Designing a nanobody against a YafQ family toxin

The target is a YafQ family toxin from a type II toxin-antitoxin system of Lacticaseibacillus, and the sequence used here may cover just one domain of the protein.

Target sequence: MSLLKLKYTHSAKKQLKKINLSSEDKDCLEKCLDSLCVGKELPKRYHDHSLSGNWINHREFHLRPNLLVIYSIDGEELILTVVAVGRHHNLLGI

The binder is a nanobody of 120 residues. Both chains are numbered sequentially, so its positions do not follow a standard antibody scheme.

Starting nanobody: DVQLVESGGGLVQAGGSLGLSCAASGTSYFFSRMGWYRQAPGKQREMVATSFRSSVTYYADSAKGRFTISRDNAKNTVYLQMNSLKPEDTAVYYCNYDAVVLDSDDADYWGQGTQVTVSS

Modelled complex:
């Protein structure tokens, strides 16, 4: 597995600023994203899985039960991009 | 801004060891990683080892089992212990500081490099 560079979209950066995660959640988010960047699977409690429909070729994990992180991986450019961060309802409408 | 200060390079015989260090000063960012890259004459710069602020690490195949990266987050300093050195490890070693910045463009800083020479 090759090392992935971590990037955020402009909208994901705005979303993350608005949420203003606790110190514990920030550390958890960092660990999750860093682990994904080195090709490690996340612990089952994060429910990391593929999305479909409008989010085809994207994945998500639950930082908390109702707080999602949506990301994509470009395997050719070796980039992991965080596309959205937010509550389940706001991002997926459910 | 971040300034990077590398040290520890030098000349060593094959089979020997060297320790590199790189101290970052200035603004501290979220979602950062520090790493070591190297470039031998006539070759492209290549990643050697990376340490994330979260303590996750990653090694290039050429470094696995011989090199150890470590990071002191309080000092914002990364270290590379290089053991069992080979002439093929001869290169300029560069420290890199890469971070996602929420309020602006992402940060990408490089040191000036330190020469490592491994004689046969």
């Amino acid at each position: 597995m090759s090392l992935l560079k971590l990037k955020y979209t402009h909208s994901a950066k705005k979303q993350l600023k608005k949420i203003n995660l606790s110190s514990e959640d920030k550390d958890c988010l960092e660990k999750c994203l860093d682990s994904l960047c080195v090709g490690k699977e996340l612990p089952k409690r994060y429910h990391d899985h593929s999305l479909s429909g409008n989010w085809i070729n994207h994945r998500e994990f639950h930082l908390r039960p109702n707080l999602l992180v949506i990301y994509s991986i470009d395997g050719e450019e070796l980039i992991l991009t965080v596309v959205a961060v937010g509550r389940h309802h706001n991002l997926l409408g459910i | 801004d971040v300034q990077l200060v590398e040290s520890g390079g030098g000349l060593v015989q094959a089979g020997g060891s060297l320790g590199l260090s790189c101290a970052a000063s200035g603004t501290s960012y979220f979602f950062s990683r520090m790493g070591w890259y190297r470039q031998a004459p006539g070759k492209q710069r290549e990643m050697v080892a990376t340490s994330f602020r979260s303590s996750v690490t990653y090694y290039a195949d050429s470094a696995k089992g011989r090199f150890t990266i470590s990071r002191d987050n309080a000092k914002n300093t990364v270290y590379l212990q290089m053991n069992s050195l080979k002439p093929e490890d001869t290169a300029v070693y560069y420290c890199n500081y890469d971070a996602v910045v929420l309020d602006s463009d992402d940060a990408d800083y490089w040191g000036q490099g330190t020469q490592v020479t491994v004689s046969s």

The site takes in the target's N-terminal tail (Met1 to Leu4), the strand after it (Lys5 to Tyr8), and helical surfaces running from Lys13 to Lys17 and from Lys26 to Val38. Every structure here is a prediction, and every statement about binding is inferred from those structures, with nothing measured. Each variant is built on and compared with the reference, the highest-ranking design up to that point.

The first variant, Val100Ile in CDR3, is predicted to be neutral. Valine rests against the target's Leu6 and Tyr8, and isoleucine does the same. The extra methyl group finds no new partner, and the reference is unchanged.

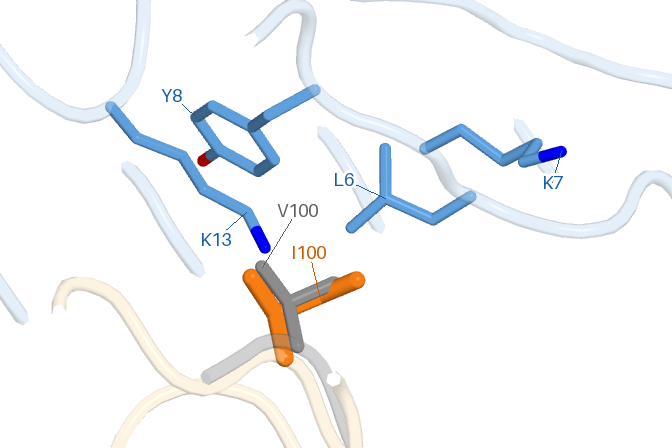
Val100Ile beside the target's Leu6, Lys7, Tyr8 and Lys13, with the old side chain in gray, the new one in orange and target residues in blue. Dashes in these pictures mark polar contacts in a single prediction; the description keeps to bonds found in a majority of the models.

Ser104Gly, further along CDR3, also ranks about level with the reference. Serine's backbone forms a hydrogen bond with the target's Lys13, whereas glycine only grazes that residue. The bond appears dispensable, but the mutation offers no gain and is not kept.

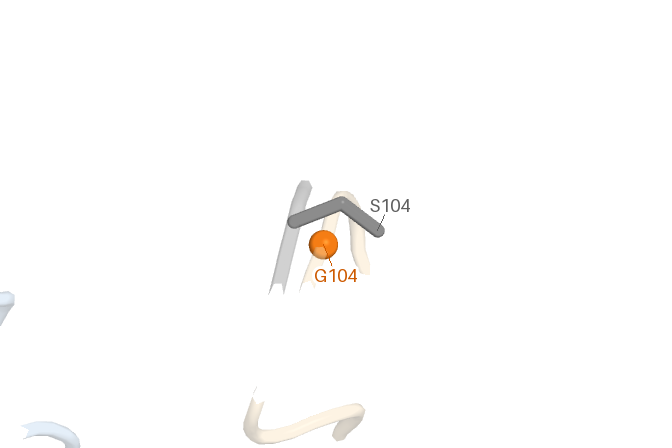
Ser104Gly, with no target residue near enough to be drawn.

With Leu102Ser in CDR3, the modelled interface deteriorates. Leucine lies against the target's Lys13, Leu16 and Lys17, while serine makes only faint contact with Lys13. Lysine has a long hydrocarbon stem beneath its charge, so this patch is greasier than it sounds, and serine is probably too small and polar to cover it.

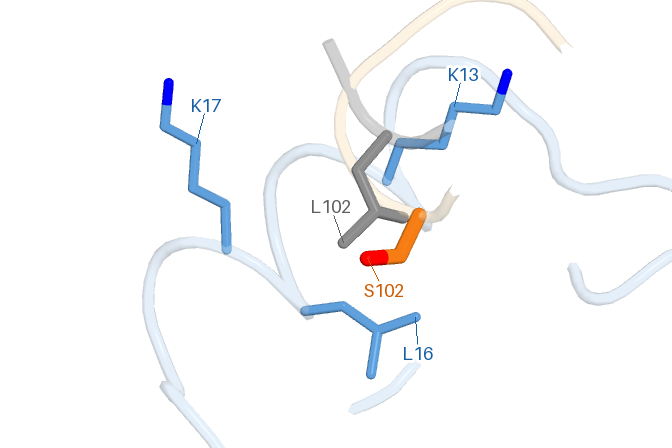
Leu102Ser with the target's Lys13, Leu16 and Lys17.

Ser54Ala in CDR2 is predicted to bind worse. Serine sits against the target's Glu30, Lys31 and Asp34 and hydrogen bonds to Asp34. Alanine keeps only the Lys31 contact, and the binder's Val56 loses its own contact with that lysine. Removing the hydroxyl seems to loosen this part of the loop with nothing offered in return.

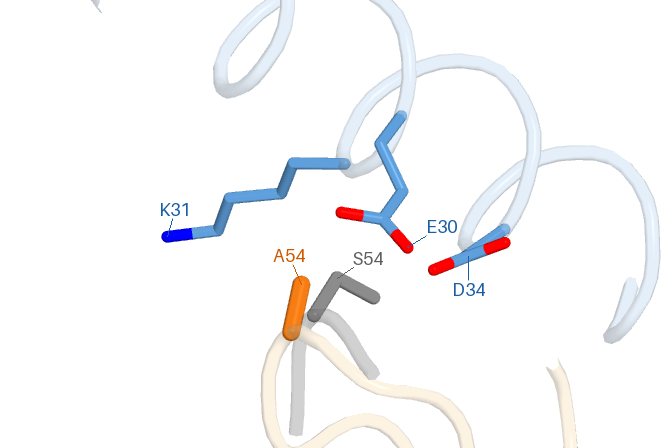
Ser54Ala with the target's Glu30, Lys31 and Asp34.

Arg33Tyr in CDR1 brings a large decrease in predicted affinity. Arginine hydrogen bonds to the backbone of the target's Leu4, and tyrosine gives this up to lean on Leu6. CDR2 suffers too: Arg53 loses its salt bridge to the target's Asp27, and Ser54 and Val56 draw away from the target's Glu30 and Lys31, respectively. The long, flexible arginine may anchor the binder in a way that a rigid ring cannot.

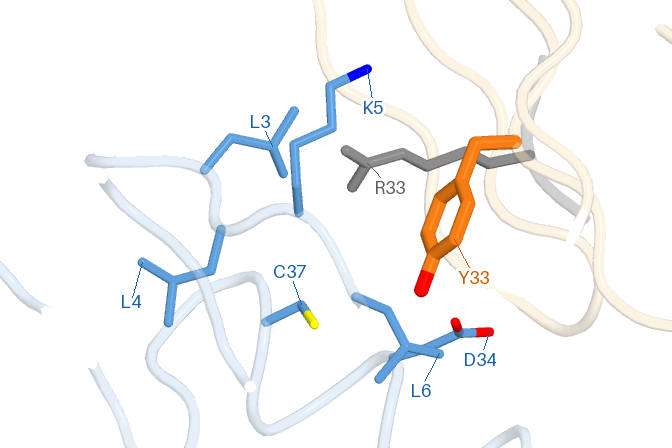
Arg33Tyr with the target's Leu3, Leu4, Lys5, Leu6, Asp34 and Cys37.

Phe31Trp, also in CDR1, improves the modelled interface. Phenylalanine touches the target's Tyr8, Leu16, Leu29 and Glu30, with a backbone hydrogen bond to Glu30. Tryptophan instead lies on Leu6 and hydrogen bonds to Asp34, which its ring NH makes possible. The binder's neighbouring Phe30 gains contact with the target's Leu16 and a backbone hydrogen bond to Lys26.

There are costs, as the binder's Ser54 leaves the target's Glu30, Val100 leaves Leu6, and Arg53 comes close to the similarly charged Lys26. The new arrangement of the two aromatic residues appears to outweigh them, and this variant becomes the reference.

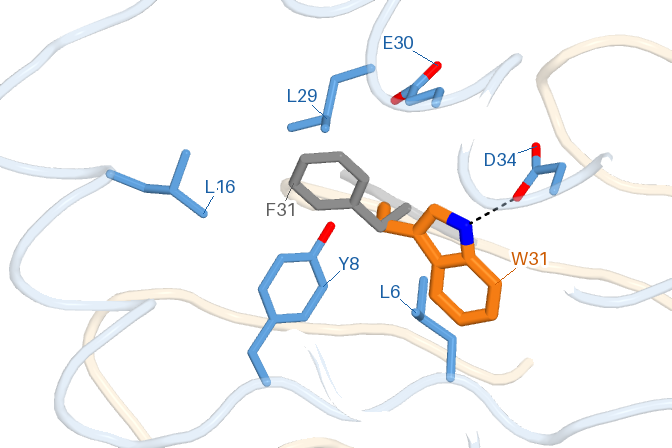
Phe31Trp with the target's Leu6, Tyr8, Leu16, Leu29, Glu30 and Asp34.

The next variant combines Phe30Leu and Trp31His in CDR1 with Leu102Phe in CDR3, and it ranks lower. Phe30 had covered the target's Tyr8, Leu16 and Lys26, but leucine merely brushes Glu30. Histidine touches Leu6, Tyr8 and Glu30, and hydrogen bonds to Tyr8 in place of Asp34. Phe102 retains leucine's partners and adds Tyr8. The shrinking of the CDR1 side chains is a plausible cause, though no single mutation can be blamed, and none is kept.

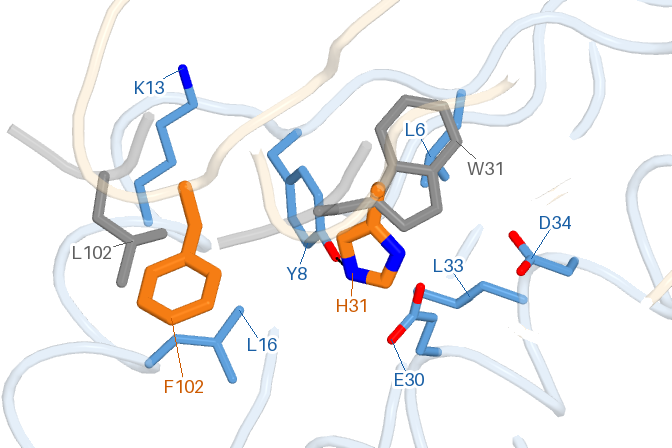
Trp31His and Leu102Phe with the target's Leu6, Tyr8, Lys13, Leu16, Glu30, Leu33 and Asp34.

Arg53Ser in CDR2 is predicted to be deleterious. Arginine forms salt bridges with the target's Asp27 and Glu30, whereas serine hardly reaches Glu30 and Asp34. The mutation does remove the positive charge near the target's Lys26, but attraction to the acidic residues seems to matter more than that repulsion.

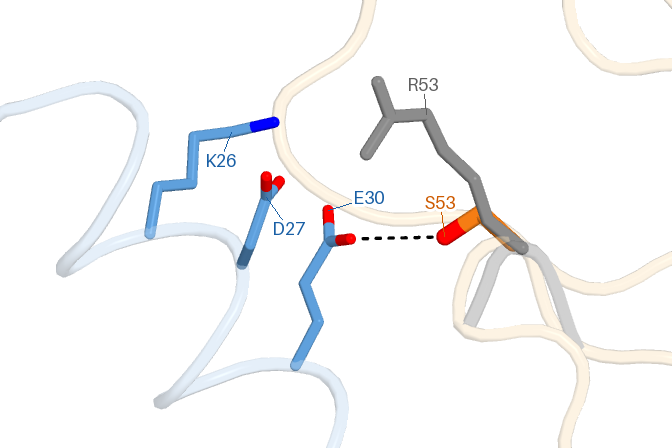
Arg53Ser with the target's Lys26, Asp27 and Glu30.

Next door, Ser54Lys ranks far lower than the reference. Lysine abandons serine's contacts with the target's Lys31 and Asp34, including the hydrogen bond, and extends toward Asp27 and Glu30, forming a salt bridge with Asp27. The binder's Phe30 also loses its backbone hydrogen bond to the target's Lys26. A new salt bridge need not be a gain, and here the lysine may be competing for acidic partners that Arg53 already uses.

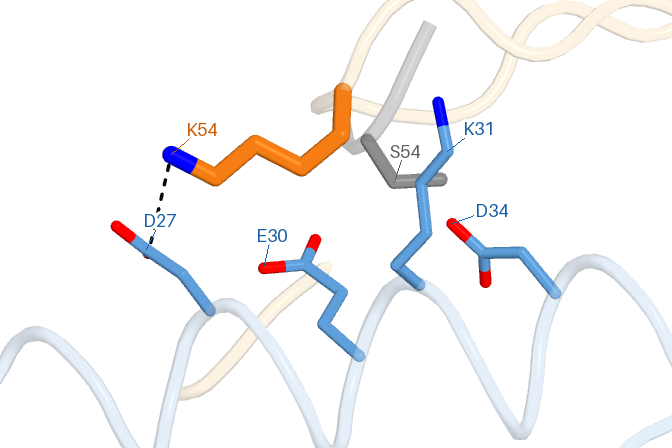
Ser54Lys with the target's Asp27, Glu30, Lys31 and Asp34.

Back in CDR1, predicted affinity decreases with Trp31Ile. Isoleucine touches the target's Tyr8 and Glu30 instead of Leu6 and cannot supply the hydrogen bond to Asp34. The backbone bond from the binder's Phe30 to the target's Lys26 disappears as well. Hydrophobicity alone seems insufficient here, and tryptophan's broad ring and donor group probably both count.

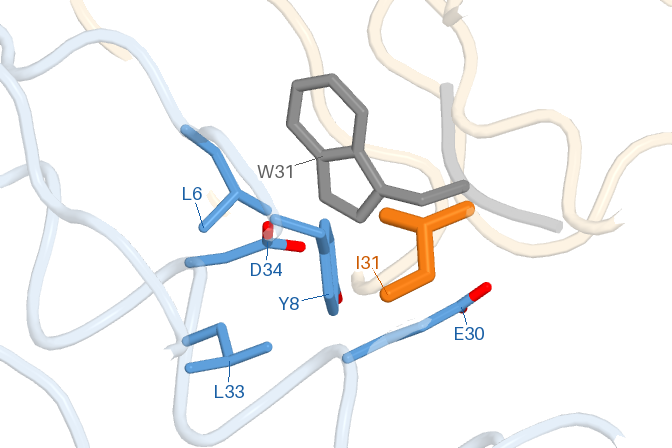
Trp31Ile with the target's Leu6, Tyr8, Glu30, Leu33 and Asp34.

Val100Ile, now tried alongside Trp31, again leaves the ranking essentially unchanged. In this reference valine touches only the target's Tyr8, and isoleucine restores the contact with Leu6. That brings no clear predicted benefit, so valine stays.

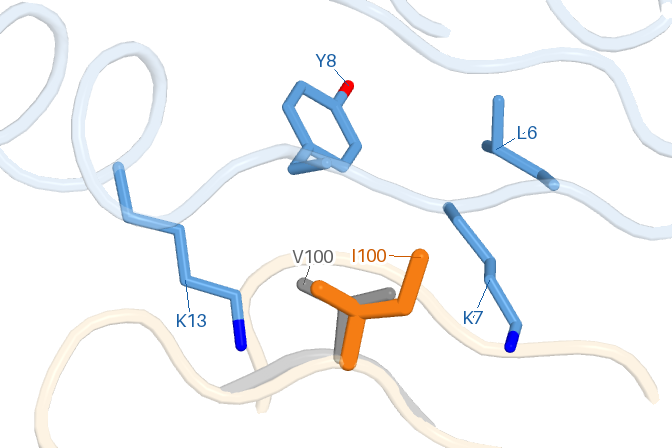
Val100Ile in the Trp31 background, with the target's Leu6, Lys7, Tyr8 and Lys13.

Val100Phe, at the same position, is predicted to bind worse. The ring keeps the target's Tyr8 and reaches Lys13, but the binder's Leu102 loses contact with Lys17, and Phe30 loses its backbone bond to Lys26. The space appears to fit a modest branched side chain, while a ring disturbs its neighbours.

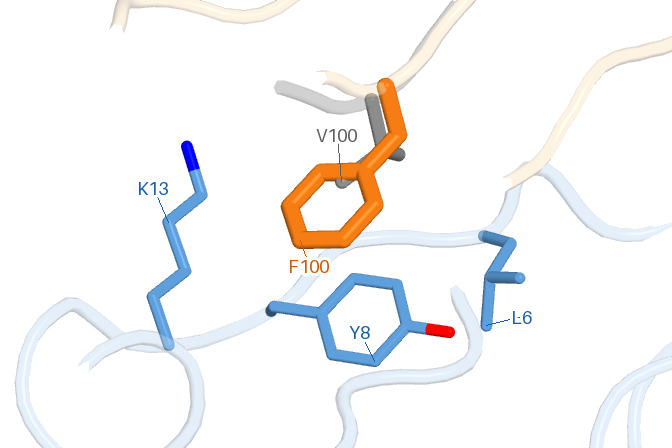
Val100Phe with the target's Leu6, Tyr8 and Lys13.

The modelled interface deteriorates with Ser54Gln in CDR2. Glutamine lies along the target's Asp27, Glu30 and Lys31, hydrogen bonding to the two acids and, through the backbone, to Lys31. As with lysine, however, the bond to Asp34 goes, along with the one between the binder's Phe30 and the target's Lys26. The new polar contacts are probably a poor trade for the old ones.

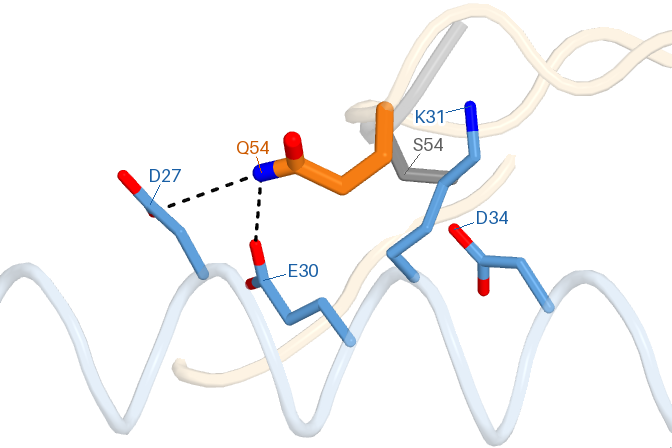
Ser54Gln with the target's Asp27, Glu30, Lys31 and Asp34.

Ser54Met is predicted to be neutral. Methionine also gives up the target's Asp34 and stretches across Asp27, Glu30 and Lys31, but it leaves the rest of the interface intact. Serine's hydrogen bond is therefore replaceable, perhaps because methionine offers more surface than alanine without the disruption seen with lysine and glutamine. The reference keeps serine.

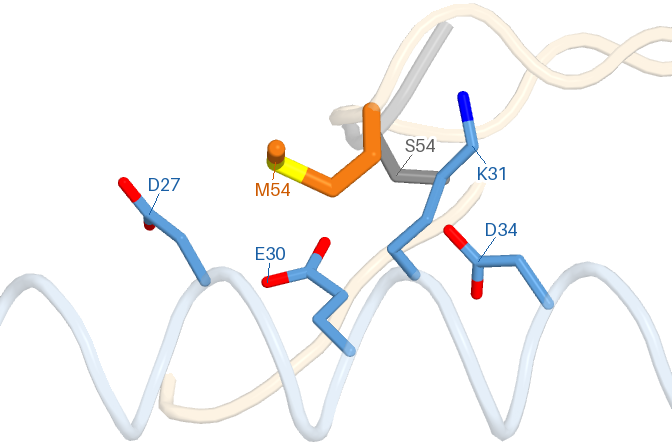
Ser54Met with the target's Asp27, Glu30, Lys31 and Asp34.

Ser55Gly, one step along CDR2, ranks higher. Neither serine nor glycine makes lasting contact with the target, so the contacts do not explain the result. Glycine can adopt backbone angles that other residues find awkward and might ease the turn of the loop, but that is conjecture. This variant is the new reference.

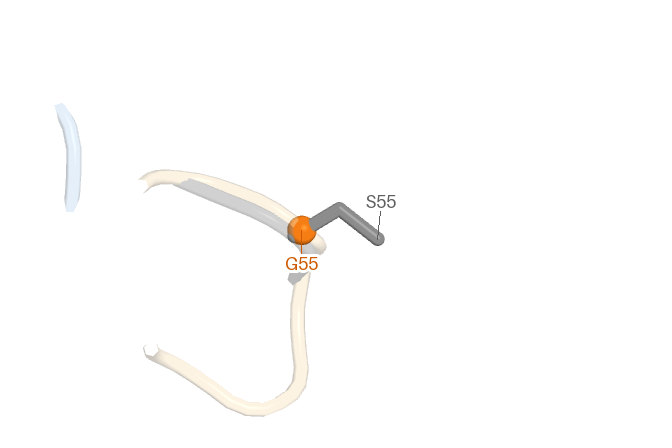
Ser55Gly, with no target residue close enough to appear.

With Val56Ile in CDR2 plus Asp98Tyr and Val101Ser in CDR3, predicted affinity increases. Isoleucine keeps valine's contacts with the target's Asp34 and Val38 and exchanges Lys31 for Ser35. Tyr98 replaces a salt bridge to the target's Lys5 with close packing against that lysine and a hydrogen bond to the backbone of Leu6. Ser101 preserves valine's backbone hydrogen bond to Lys13.

Elsewhere, the binder's Tyr58 settles against the target's Met1, and its Arg33 and Arg53 no longer sit near the positive charges of the target's Lys5 and Lys26, respectively. Closer packing and less repulsion could both contribute, but the credit cannot be divided among the mutations. All three are carried forward.

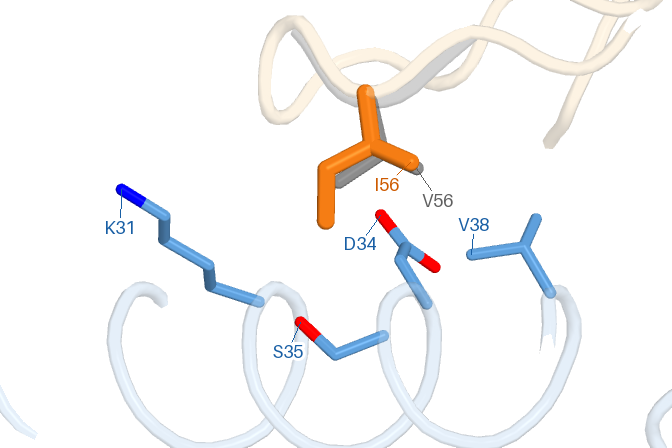
Val56Ile with the target's Lys31, Asp34, Ser35 and Val38.

This last reference is the best design overall. It carries Phe31Trp, Ser55Gly, Val56Ile, Asp98Tyr and Val101Ser, ranks far higher than the starting nanobody, and has a confidently predicted interface.

Final nanobody: DVQLVESGGGLVQAGGSLGLSCAASGTSYFWSRMGWYRQAPGKQREMVATSFRSGITYYADSAKGRFTISRDNAKNTVYLQMNSLKPEDTAVYYCNYYAVSLDSDDADYWGQGTQVTVSS

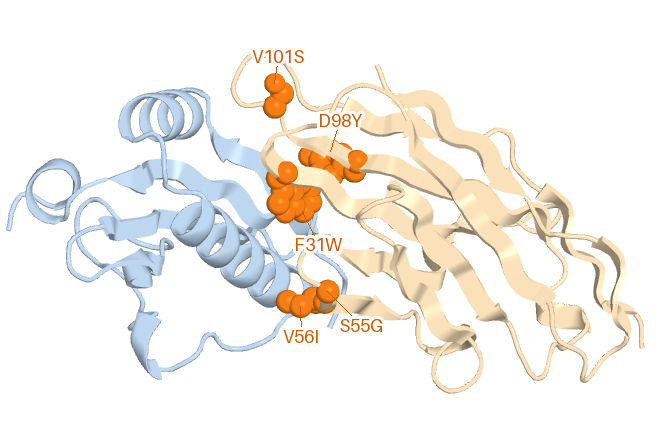
The whole final complex, with the target in pale blue, the binder in pale orange and the side chains that differ from the start as orange spheres.

For this target, the predictions favor an aromatic CDR1, with Phe30 over the target's Leu16 and Lys26, and Trp31 lying on Leu6 while hydrogen bonding to Asp34. They favor arginine at binder position 33 to reach the backbone of the target's Leu4, and at 53 to pair with Glu30. Position 54 does well with serine and tolerates methionine, and 55 prefers glycine. In CDR3, position 100 suits valine or isoleucine, and 102 wants a sizeable hydrophobic side chain across the target's Lys13, Leu16 and Lys17.

Ile56, Tyr98 and Ser101 are supported only as a set. The binder's Phe52 and Tyr58 cover the target's Leu3 and Val38, and its Asp103 and Asp106 pair with Lys17 and Lys13, though none of these was varied. The predictions argue against isoleucine at binder position 31, tyrosine at 33, serine at 53 or 102, phenylalanine at 100, and alanine, glutamine or especially lysine at 54. More broadly, they give little reward for a new contact that comes at the expense of those around it.